# Mutations in an antibody Fv directed at stage III sporulation protein AH

Target, Terribacillus stage III sporulation protein AH (possibly one domain): MFEIIETDILAEAYESLMERLCDVCDTFTFAVLPKKMMGQKQTLHTLLESLEPYLKKIEYTNGTRANLFQAHISVPNYYYHFNKESLRLIVDAADSLFYWQQPLLPEDISFLRKDKEYFTMNAHEGYAMLFAEDRYVLELGGTKWSRTN

Starting Fv: VH: DVQLQESGPSLVKPSQTLSLTCSVTGDSVTSRIWSWIRKFPGNRLEYMGYVGGSGSTFYNPSLKSRISITRDTSKNQYYLDLNSVTTEDTATYYCANYKQPYWGQGTLVTVSA VL: DIVLTQSPATLSVTPGNSVSLSCRASQSVNDRLHWYQQKSHESPRLLIKYASELESGIPSRFSGSGSGTDFTLSINSVETEDFGMYFCQQRYNNNATFGGGTKLEIK

Computed backbone of the complex, before any changes:
Amino acid sequence: MFEIIETDILAEAYESLMERLCDVCDTFTFAVLPKKMMGQKQTLHTLLESLEPYLKKIEYTNGTRANLFQAHISVPNYYYHFNKESLRLIVDAADSLFYWQQPLLPEDISFLRKDKEYFTMNAHEGYAMLFAEDRYVLELGGTKWSRTN
Amino acid sequence: DVQLQESGPSLVKPSQTLSLTCSVTGDSVTSRIWSWIRKFPGNRLEYMGYVGGSGSTFYNPSLKSRISITRDTSKNQYYLDLNSVTTEDTATYYCANYKQPYWGQGTLVTVSA
Amino acid sequence: DIVLTQSPATLSVTPGNSVSLSCRASQSVNDRLHWYQQKSHESPRLLIKYASELESGIPSRFSGSGSGTDFTLSINSVETEDFGMYFCQQRYNNNATFGGGTKLEIK
Repeated sequence: MFEIIETDILAEAYESLMERLCDVCDTFTFAVLPKKMMGQKQTLHTLLESLEPYLKKIEYTNGTRANLFQAHISVPNYYYHFNKESLRLIVDAADSLFYWQQPLLPEDISFLRKDKEYFTMNAHEGYAMLFAEDRYVLELGGTKWSRTN
Repeated sequence: DVQLQESGPSLVKPSQTLSLTCSVTGDSVTSRIWSWIRKFPGNRLEYMGYVGGSGSTFYNPSLKSRISITRDTSKNQYYLDLNSVTTEDTATYYCANYKQPYWGQGTLVTVSA
Repeated sequence: DIVLTQSPATLSVTPGNSVSLSCRASQSVNDRLHWYQQKSHESPRLLIKYASELESGIPSRFSGSGSGTDFTLSINSVETEDFGMYFCQQRYNNNATFGGGTKLEIK
């Protein structure tokens, strides 16, 4: 079961969403596409440096998510411990949910609880998905999600 | 480093539209939420509103019918338009990012006949 | 609307002494309360974010405390460069209102 939101979440609502995700998730992840595909500004590199202490692993996938017309591109996915310190870094890095795209930031920050997807997005297409049991939806209080499956 | 610079007229007549420009350097106008704030004579600050990277806006309800905040990504600028001004709109106008470590120097706009 | 009431309106202090400035919100803003300094002919400068987090580059003699509705900015051993206006701001909702300010002046 999942819920879909097709509206960006800005400003104080974004901060509240990140805080509540940190209450339930232990890991966040994002992808970094090659510079020649989407560009990469210094803000992205500075963020990666700041997050280095929280890095759990890097896993490579085929580049099917962000730029589907390009084949056979190996894309690193960075996984980080999600805690109060790394929470502050991702809150400070962006003013809205859909800002998580290159060149300024990594692609499509997503959140996991015990290795399961909990919250994902496609910032380029302007949507996000919550993969939670009904009790976890209530823990996102302050963020309005209205969707019927 | 991020720098913000206000520009526009220093004198506007009542009933006209006050139009200001904020030029952003060191960052993209699409990377943050950008605000307008004004300081009245007597040192009172008023939050006027913001524009986000997607073009989404918020306007202070006291100004909602008169205010417009827009941006131009090709020029890396964002703008304030305040319609139907009165002498009570005389203030120093600041551009700033939403989380506000970065402020412009401010520009005094006087509304006078 | 969330109203922020700052007190006192004016605070006179001899350099070297410590002071506390109050900001009270009309409803809870959790920790989303920020403090700014503004000197004559300058833009506001962020001092404290999220009630108690010292902004990078701000001297450690500044500190903030409180949550909910009652907040305090403290300046330990005031220096001559600290005189000016101090404002609190809440960012609990989109209308990020400011307090009326406290003027810190030399005695």

The site combined helical residues, including Glu12, Glu15, Glu19, Arg88, Val91 and Asp92, with loop residues, including Asp8, Leu10, Ala11, Ala94, Asp95, Tyr99 and Leu104. Binder residues are marked HC (heavy chain) or LC (light chain) and numbered sequentially along each chain; unmarked residues belong to the target. All structures and binding effects, however plausible, were computed rather than measured.

## Step 1: HC I33N + HC G53W + LC N94R

HC Ile33 packed against Leu10, Ala11 and Asp95, with a backbone hydrogen bond to Asp95. HC Gly53 made a backbone hydrogen bond to Tyr99, and LC Asn94 lay against Glu12. Predicted direction of binding: sharply downward. No reliable complex emerged, perhaps because asparagine weakened nonpolar packing or tryptophan crowded the glycine's position.

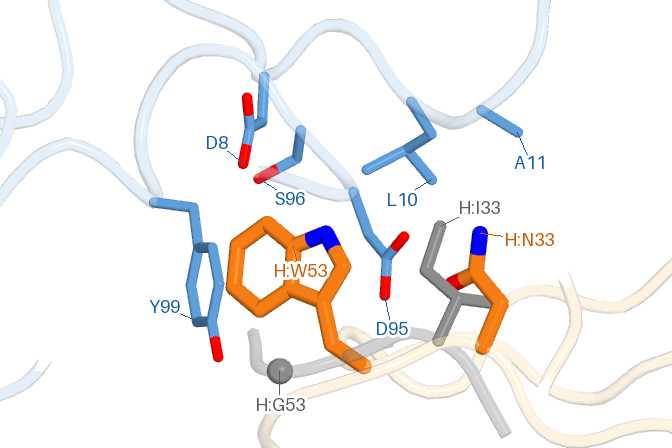
HC I33N + HC G53W near Leu10, Asp95 and Tyr99, with old side chains gray, new ones orange and target residues blue. Only one of the repeated predictions is pictured each time, with dashes for its possible hydrogen bonds; only those that persist from model to model count as bonds in the text.

## Step 2: HC D27V + LC R32Q + LC Y50D

HC Asp27 grazed Leu104. LC Arg32 salt-bridged Glu19 and hydrogen-bonded to Ser16 and the Glu12 backbone. LC Tyr50 lay against Arg88 and Glu15, hydrogen-bonding to the latter. Relative to the running best, these mutations greatly weakened the predicted association. The pose became uncertain; removing a cation and adding a carboxylate probably suited the acidic helix poorly.

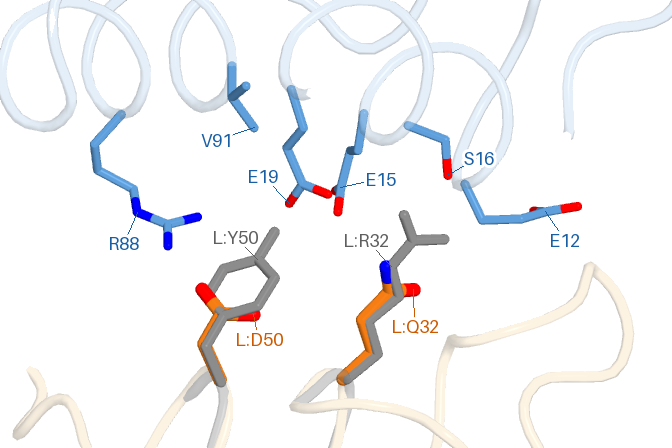
LC R32Q + LC Y50D, overlaid on the earlier pose near Glu15, Glu19 and Arg88.

## Step 3: HC I33H + LC Y92L

HC Ile33 rested on Leu10, Ala11 and Asp95, while LC Tyr92 only brushed Glu12. The variant was a much weaker predicted binder than the running best. It could not be placed reliably, and a polar ring at the more engaged HC position was the likelier cause.

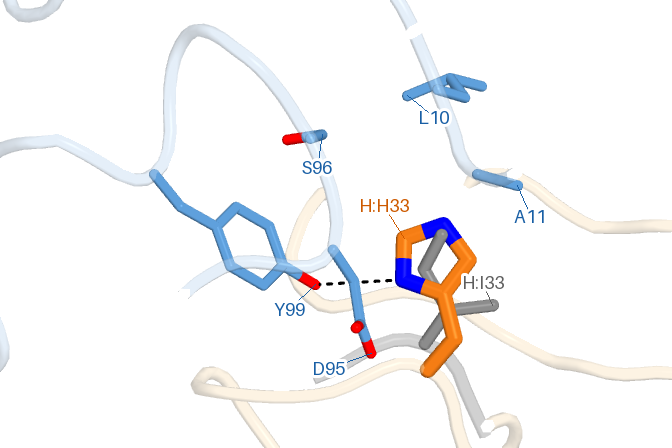
HC I33H beside Leu10, Ala11 and Asp95.

## Step 4: HC I33L + HC G53Y + HC K99I

HC Ile33 and HC Gly53 held the loops at Asp95 and Tyr99. HC Lys99 salt-bridged Asp95 and hydrogen-bonded to the Val91 and Ala94 backbones. The mutations were predicted to leave a far poorer binder, with no dependable pose. Isoleucine could not replace the lysine's polar bonds, although either other mutation may have contributed.

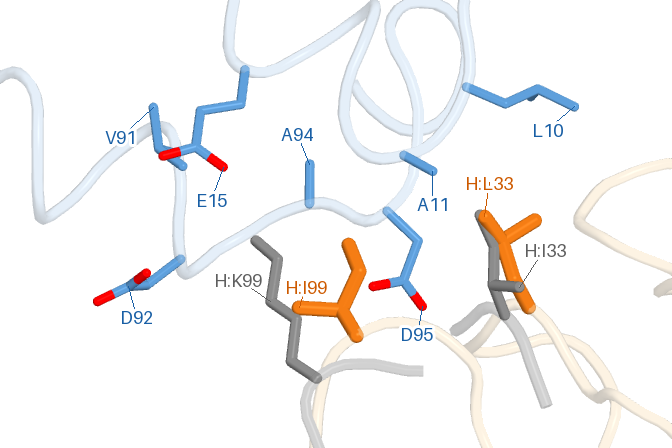
HC K99I + HC I33L near Leu10, Val91, Ala94 and Asp95.

## Step 5: HC I33V + LC Y92K

HC Ile33 touched Leu10, Ala11 and Asp95; LC Tyr92 was at the margin of Glu12. Predicted direction of binding: upward, making this the running best. HC Val33 gave up Ala11 but kept the other contacts, and LC Lys92 remained marginal. HC Ser54 and HC Ser56 gained hydrogen bonds to Asp8, and HC Tyr50 reached Leu10. The smaller, still β-branched valine may have let CDR-H2 settle closer, while lysine complemented the site's charge.

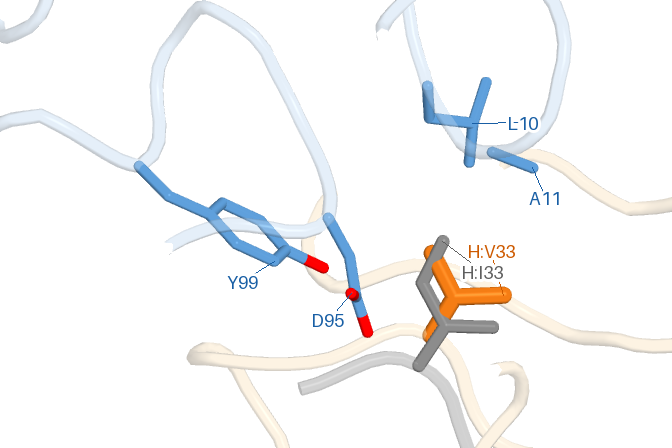
HC I33V beside Leu10, Ala11 and Asp95.

## Step 6: HC S31Y + HC R32I

HC Ser31 skimmed Tyr99 and Leu104, and HC Arg32 made a backbone hydrogen bond to Tyr99. The pair weakened the modelled association. Both replacements packed on Tyr99, but its bonds with HC positions 32 and 53 disappeared, as did both serine bonds to Asp8. The added packing apparently did not repay these losses.

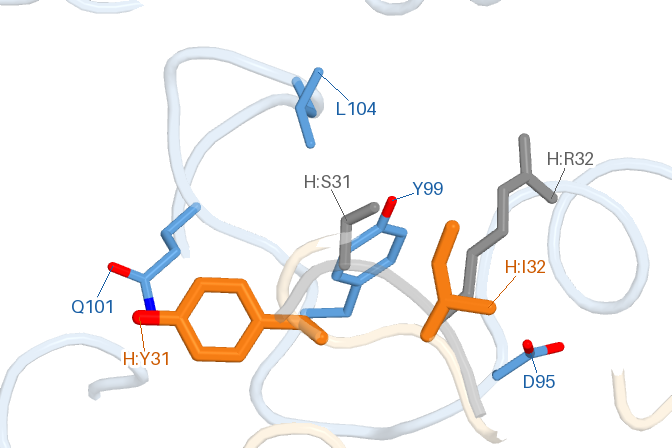
HC R32I + HC S31Y near Asp95, Tyr99 and Leu104.

## Step 7: HC V33I + HC K99R + LC K92Y

HC Val33 and HC Lys99 both engaged Asp95, and LC Lys92 grazed Glu12. The variant was a weaker predicted binder than the running best. HC Arg99 kept the salt bridge and backbone bonds, and HC Ile33 regained Ala11, but the serine bonds to Asp8 vanished. Reversing step 5 could explain this without any penalty from arginine.

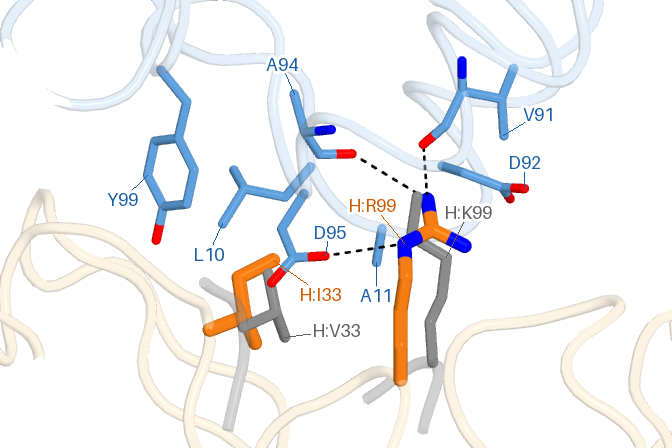
HC K99R + HC V33I near Ala11, Val91 and Asp95.

## Step 8: HC G53I + HC S54Y

HC Gly53 bonded to Tyr99 through its backbone, and HC Ser54 hydrogen-bonded to Asp8. The pair was predicted to leave a much poorer binder. No trustworthy pose remained, suggesting that this CDR-H2 turn had little room for bulky side chains.

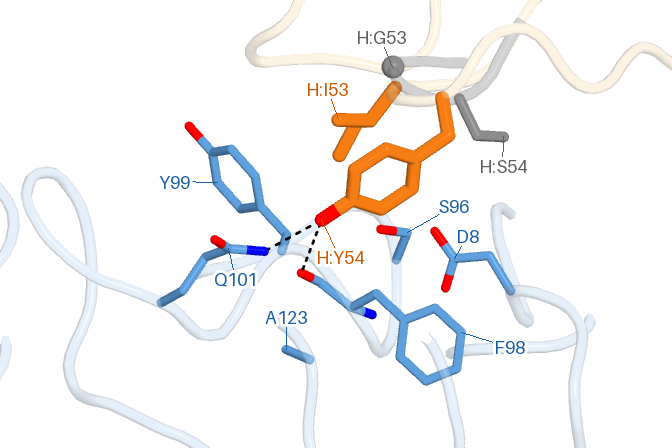
HC S54Y + HC G53I near Asp8 and Tyr99.

## Step 9: HC S54N + LC R91H

HC Ser54 bonded to Asp8, while LC Arg91 lightly touched Glu12. Predicted direction of binding: downward. Both replacements made only glancing contacts. HC Ser56 lost Asp8 and Leu10, and HC Arg32 lost its Tyr99 bond. Asparagine may have shifted the loop, and histidine probably removed a useful charge.

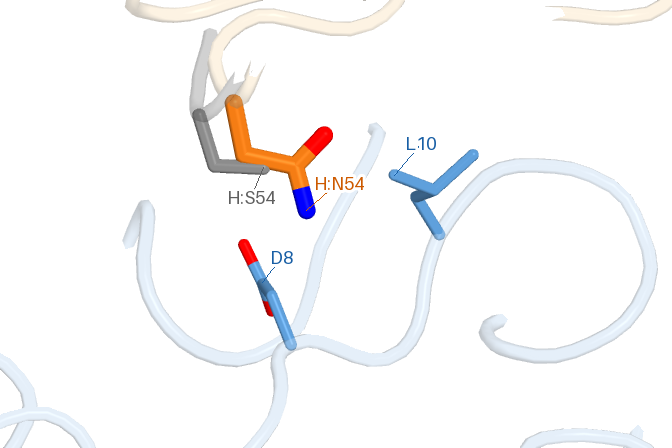
HC S54N beside Asp8 and Leu10.

## Step 10: HC R32K + LC R32K

HC Arg32 made a backbone bond to Tyr99. LC Arg32 now salt-bridged Glu12 and Glu19, packed on Glu15 and bonded to Ser16. The mutations strengthened the predicted association and were carried forward. LC Lys32 bridged Glu15 and Glu19, whereas HC Lys32 merely brushed Asp95. Lysine possibly fitted better between the glutamates, though neither mutation was tested alone.

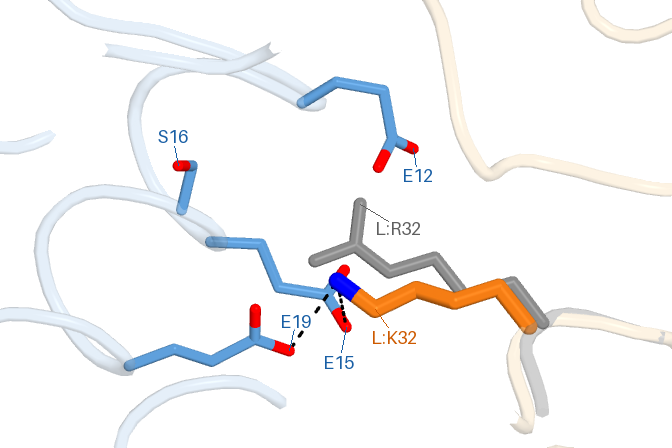
LC R32K beside Glu12, Glu15, Ser16 and Glu19.

## Step 11: HC S31N + HC K32R + LC N93D

HC Ser31 lay against Tyr99, HC Lys32 grazed Asp95, and LC Asn93 grazed Glu12. The variant was a roughly equivalent predicted binder and was not retained. HC Asn31 packed on Leu104 instead, and the other two stayed peripheral, suggesting tolerance of modest changes here.

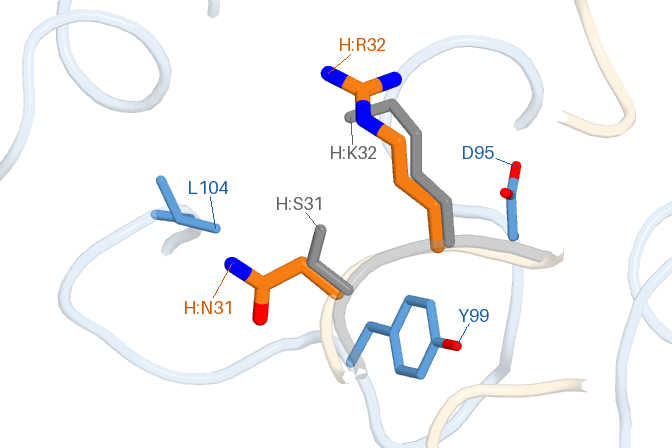
HC S31N + HC K32R near Asp95, Tyr99 and Leu104.

## Step 12: HC Y50L + LC R91K + LC N93D

HC Tyr50 covered Leu10 and Ala11; LC Arg91 and LC Asn93 just reached Glu12. The mutations were predicted to give a better binder, which became the running best. LC Lys91 packed on Glu12, while HC Leu50 and LC Asp93 made little contact. HC Thr30 gained a backbone bond to Tyr99, HC Tyr98 reached Asp95, and HC Lys99 bonded to the Asp92 backbone. However, HC Ser56 lost Asp8, and salt bridges from LC Asp31 to Arg88 and LC Lys49 to Asp92 broke. The Fv may have reseated, but these mixed changes did not clearly explain the gain.

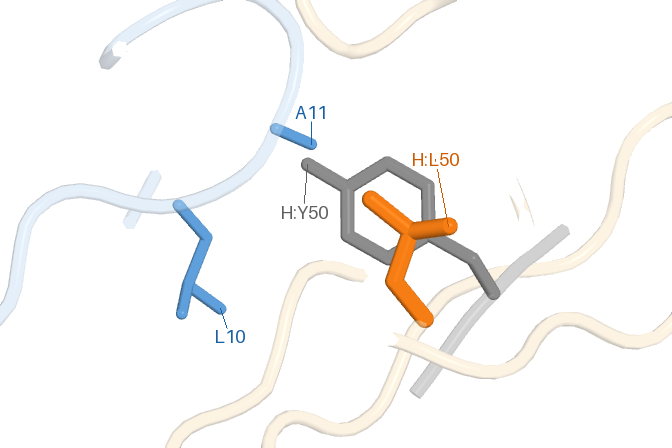
HC Y50L beside Leu10 and Ala11.

## Step 13: LC K32N + LC K91H + LC D93K

LC Lys32 bridged Glu15 and Glu19, LC Lys91 lay on Glu12, and LC Asp93 skirted it. Predicted direction of binding: steeply downward. The pose was unresolved; a peripheral lysine apparently could not replace two cations facing the glutamates.

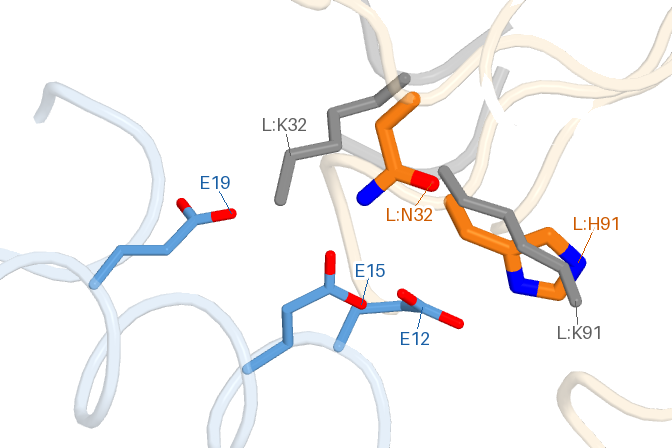
LC K32N + LC K91H, overlaid on the earlier pose near Glu12, Glu15 and Glu19.

## Step 14: HC S56N + HC T57S + LC K32E

HC Ser56 brushed Asp8 and Leu10, HC Thr57 brushed Leu10, and LC Lys32 paired with Glu15 and Glu19. The mutations greatly weakened the modelled association. HC Asn56 bonded to Thr7 and the Asp8 backbone and packed on Leu10, while HC Ser57 stayed marginal. LC Glu32, however, faced Glu12, Glu15 and Glu19, and repulsion probably outweighed the gains.

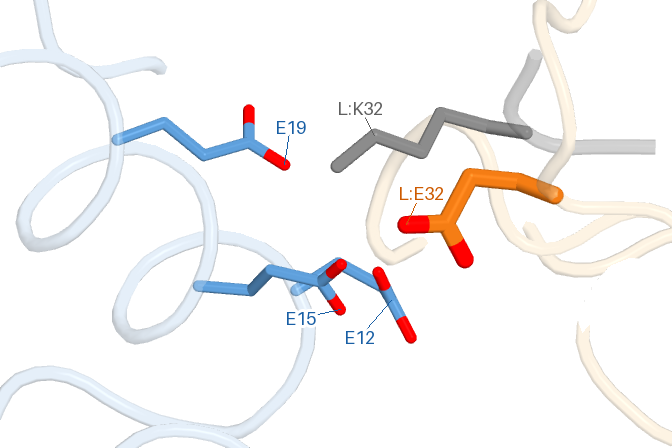
LC K32E beside Glu12, Glu15 and Glu19.

## Step 15: HC V33P + LC E53I + LC N94F

HC Val33 packed on Leu10 and made a backbone bond to Asp95. LC Glu53 salt-bridged Arg88, and LC Asn94 bonded to the Leu10 and Glu12 backbones. The variant was a far weaker predicted binder, without a credible pose. Proline lacks a backbone NH and the other replacements were nonpolar, so all three polar links were plausibly lost.

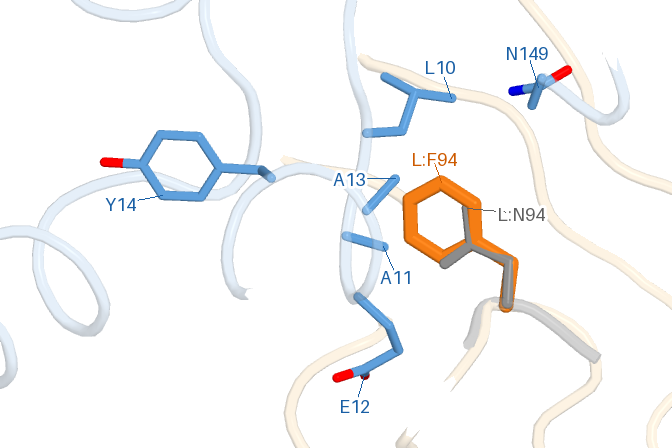
LC N94F, overlaid on the earlier pose near Leu10, Ala11 and Glu12.

## The final design

The step 12 variant was best overall, with a confidently modelled interface and far better predicted binding than the start. It carried HC R32K + HC I33V + HC Y50L and LC R32K + LC R91K + LC Y92K + LC N93D.

Final Fv: VH: DVQLQESGPSLVKPSQTLSLTCSVTGDSVTSKVWSWIRKFPGNRLEYMGLVGGSGSTFYNPSLKSRISITRDTSKNQYYLDLNSVTTEDTATYYCANYKQPYWGQGTLVTVSA VL: DIVLTQSPATLSVTPGNSVSLSCRASQSVNDKLHWYQQKSHESPRLLIKYASELESGIPSRFSGSGSGTDFTLSINSVETEDFGMYFCQQKKDNNATFGGGTKLEIK

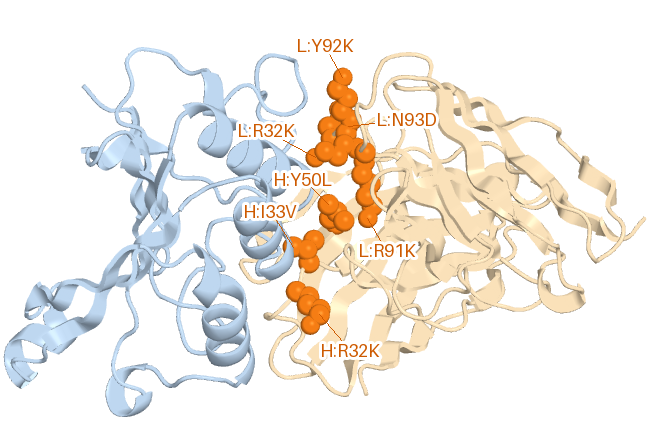
The final complex, with the target pale blue, the binder pale orange and side chains differing from the start as orange spheres.

## What the target wants from a binder

The predictions favored cations facing the acidic residues: lysine at LC 32 between Glu15 and Glu19, at LC 91 against Glu12, and at HC 99 beside Asp95 and the neighboring backbone. They also favored a β-branched hydrophobic residue at HC 33 against Leu10, with valine in the best design, and a compact HC Gly53–Ser54 turn near Tyr99 and Asp8. The best design retained aromatic packing by HC Tyr98 and LC Tyr50, the LC Glu53 salt bridge to Arg88, and the LC Asn94 bonds to target backbone.

Because mutations came in groups, individual preferences remain inferences. The predictions argued against neutral or acidic residues at LC 32, bulk at HC 53, polar residues or proline at HC 33, and trading hydrogen bonds or salt bridges for hydrophobic bulk.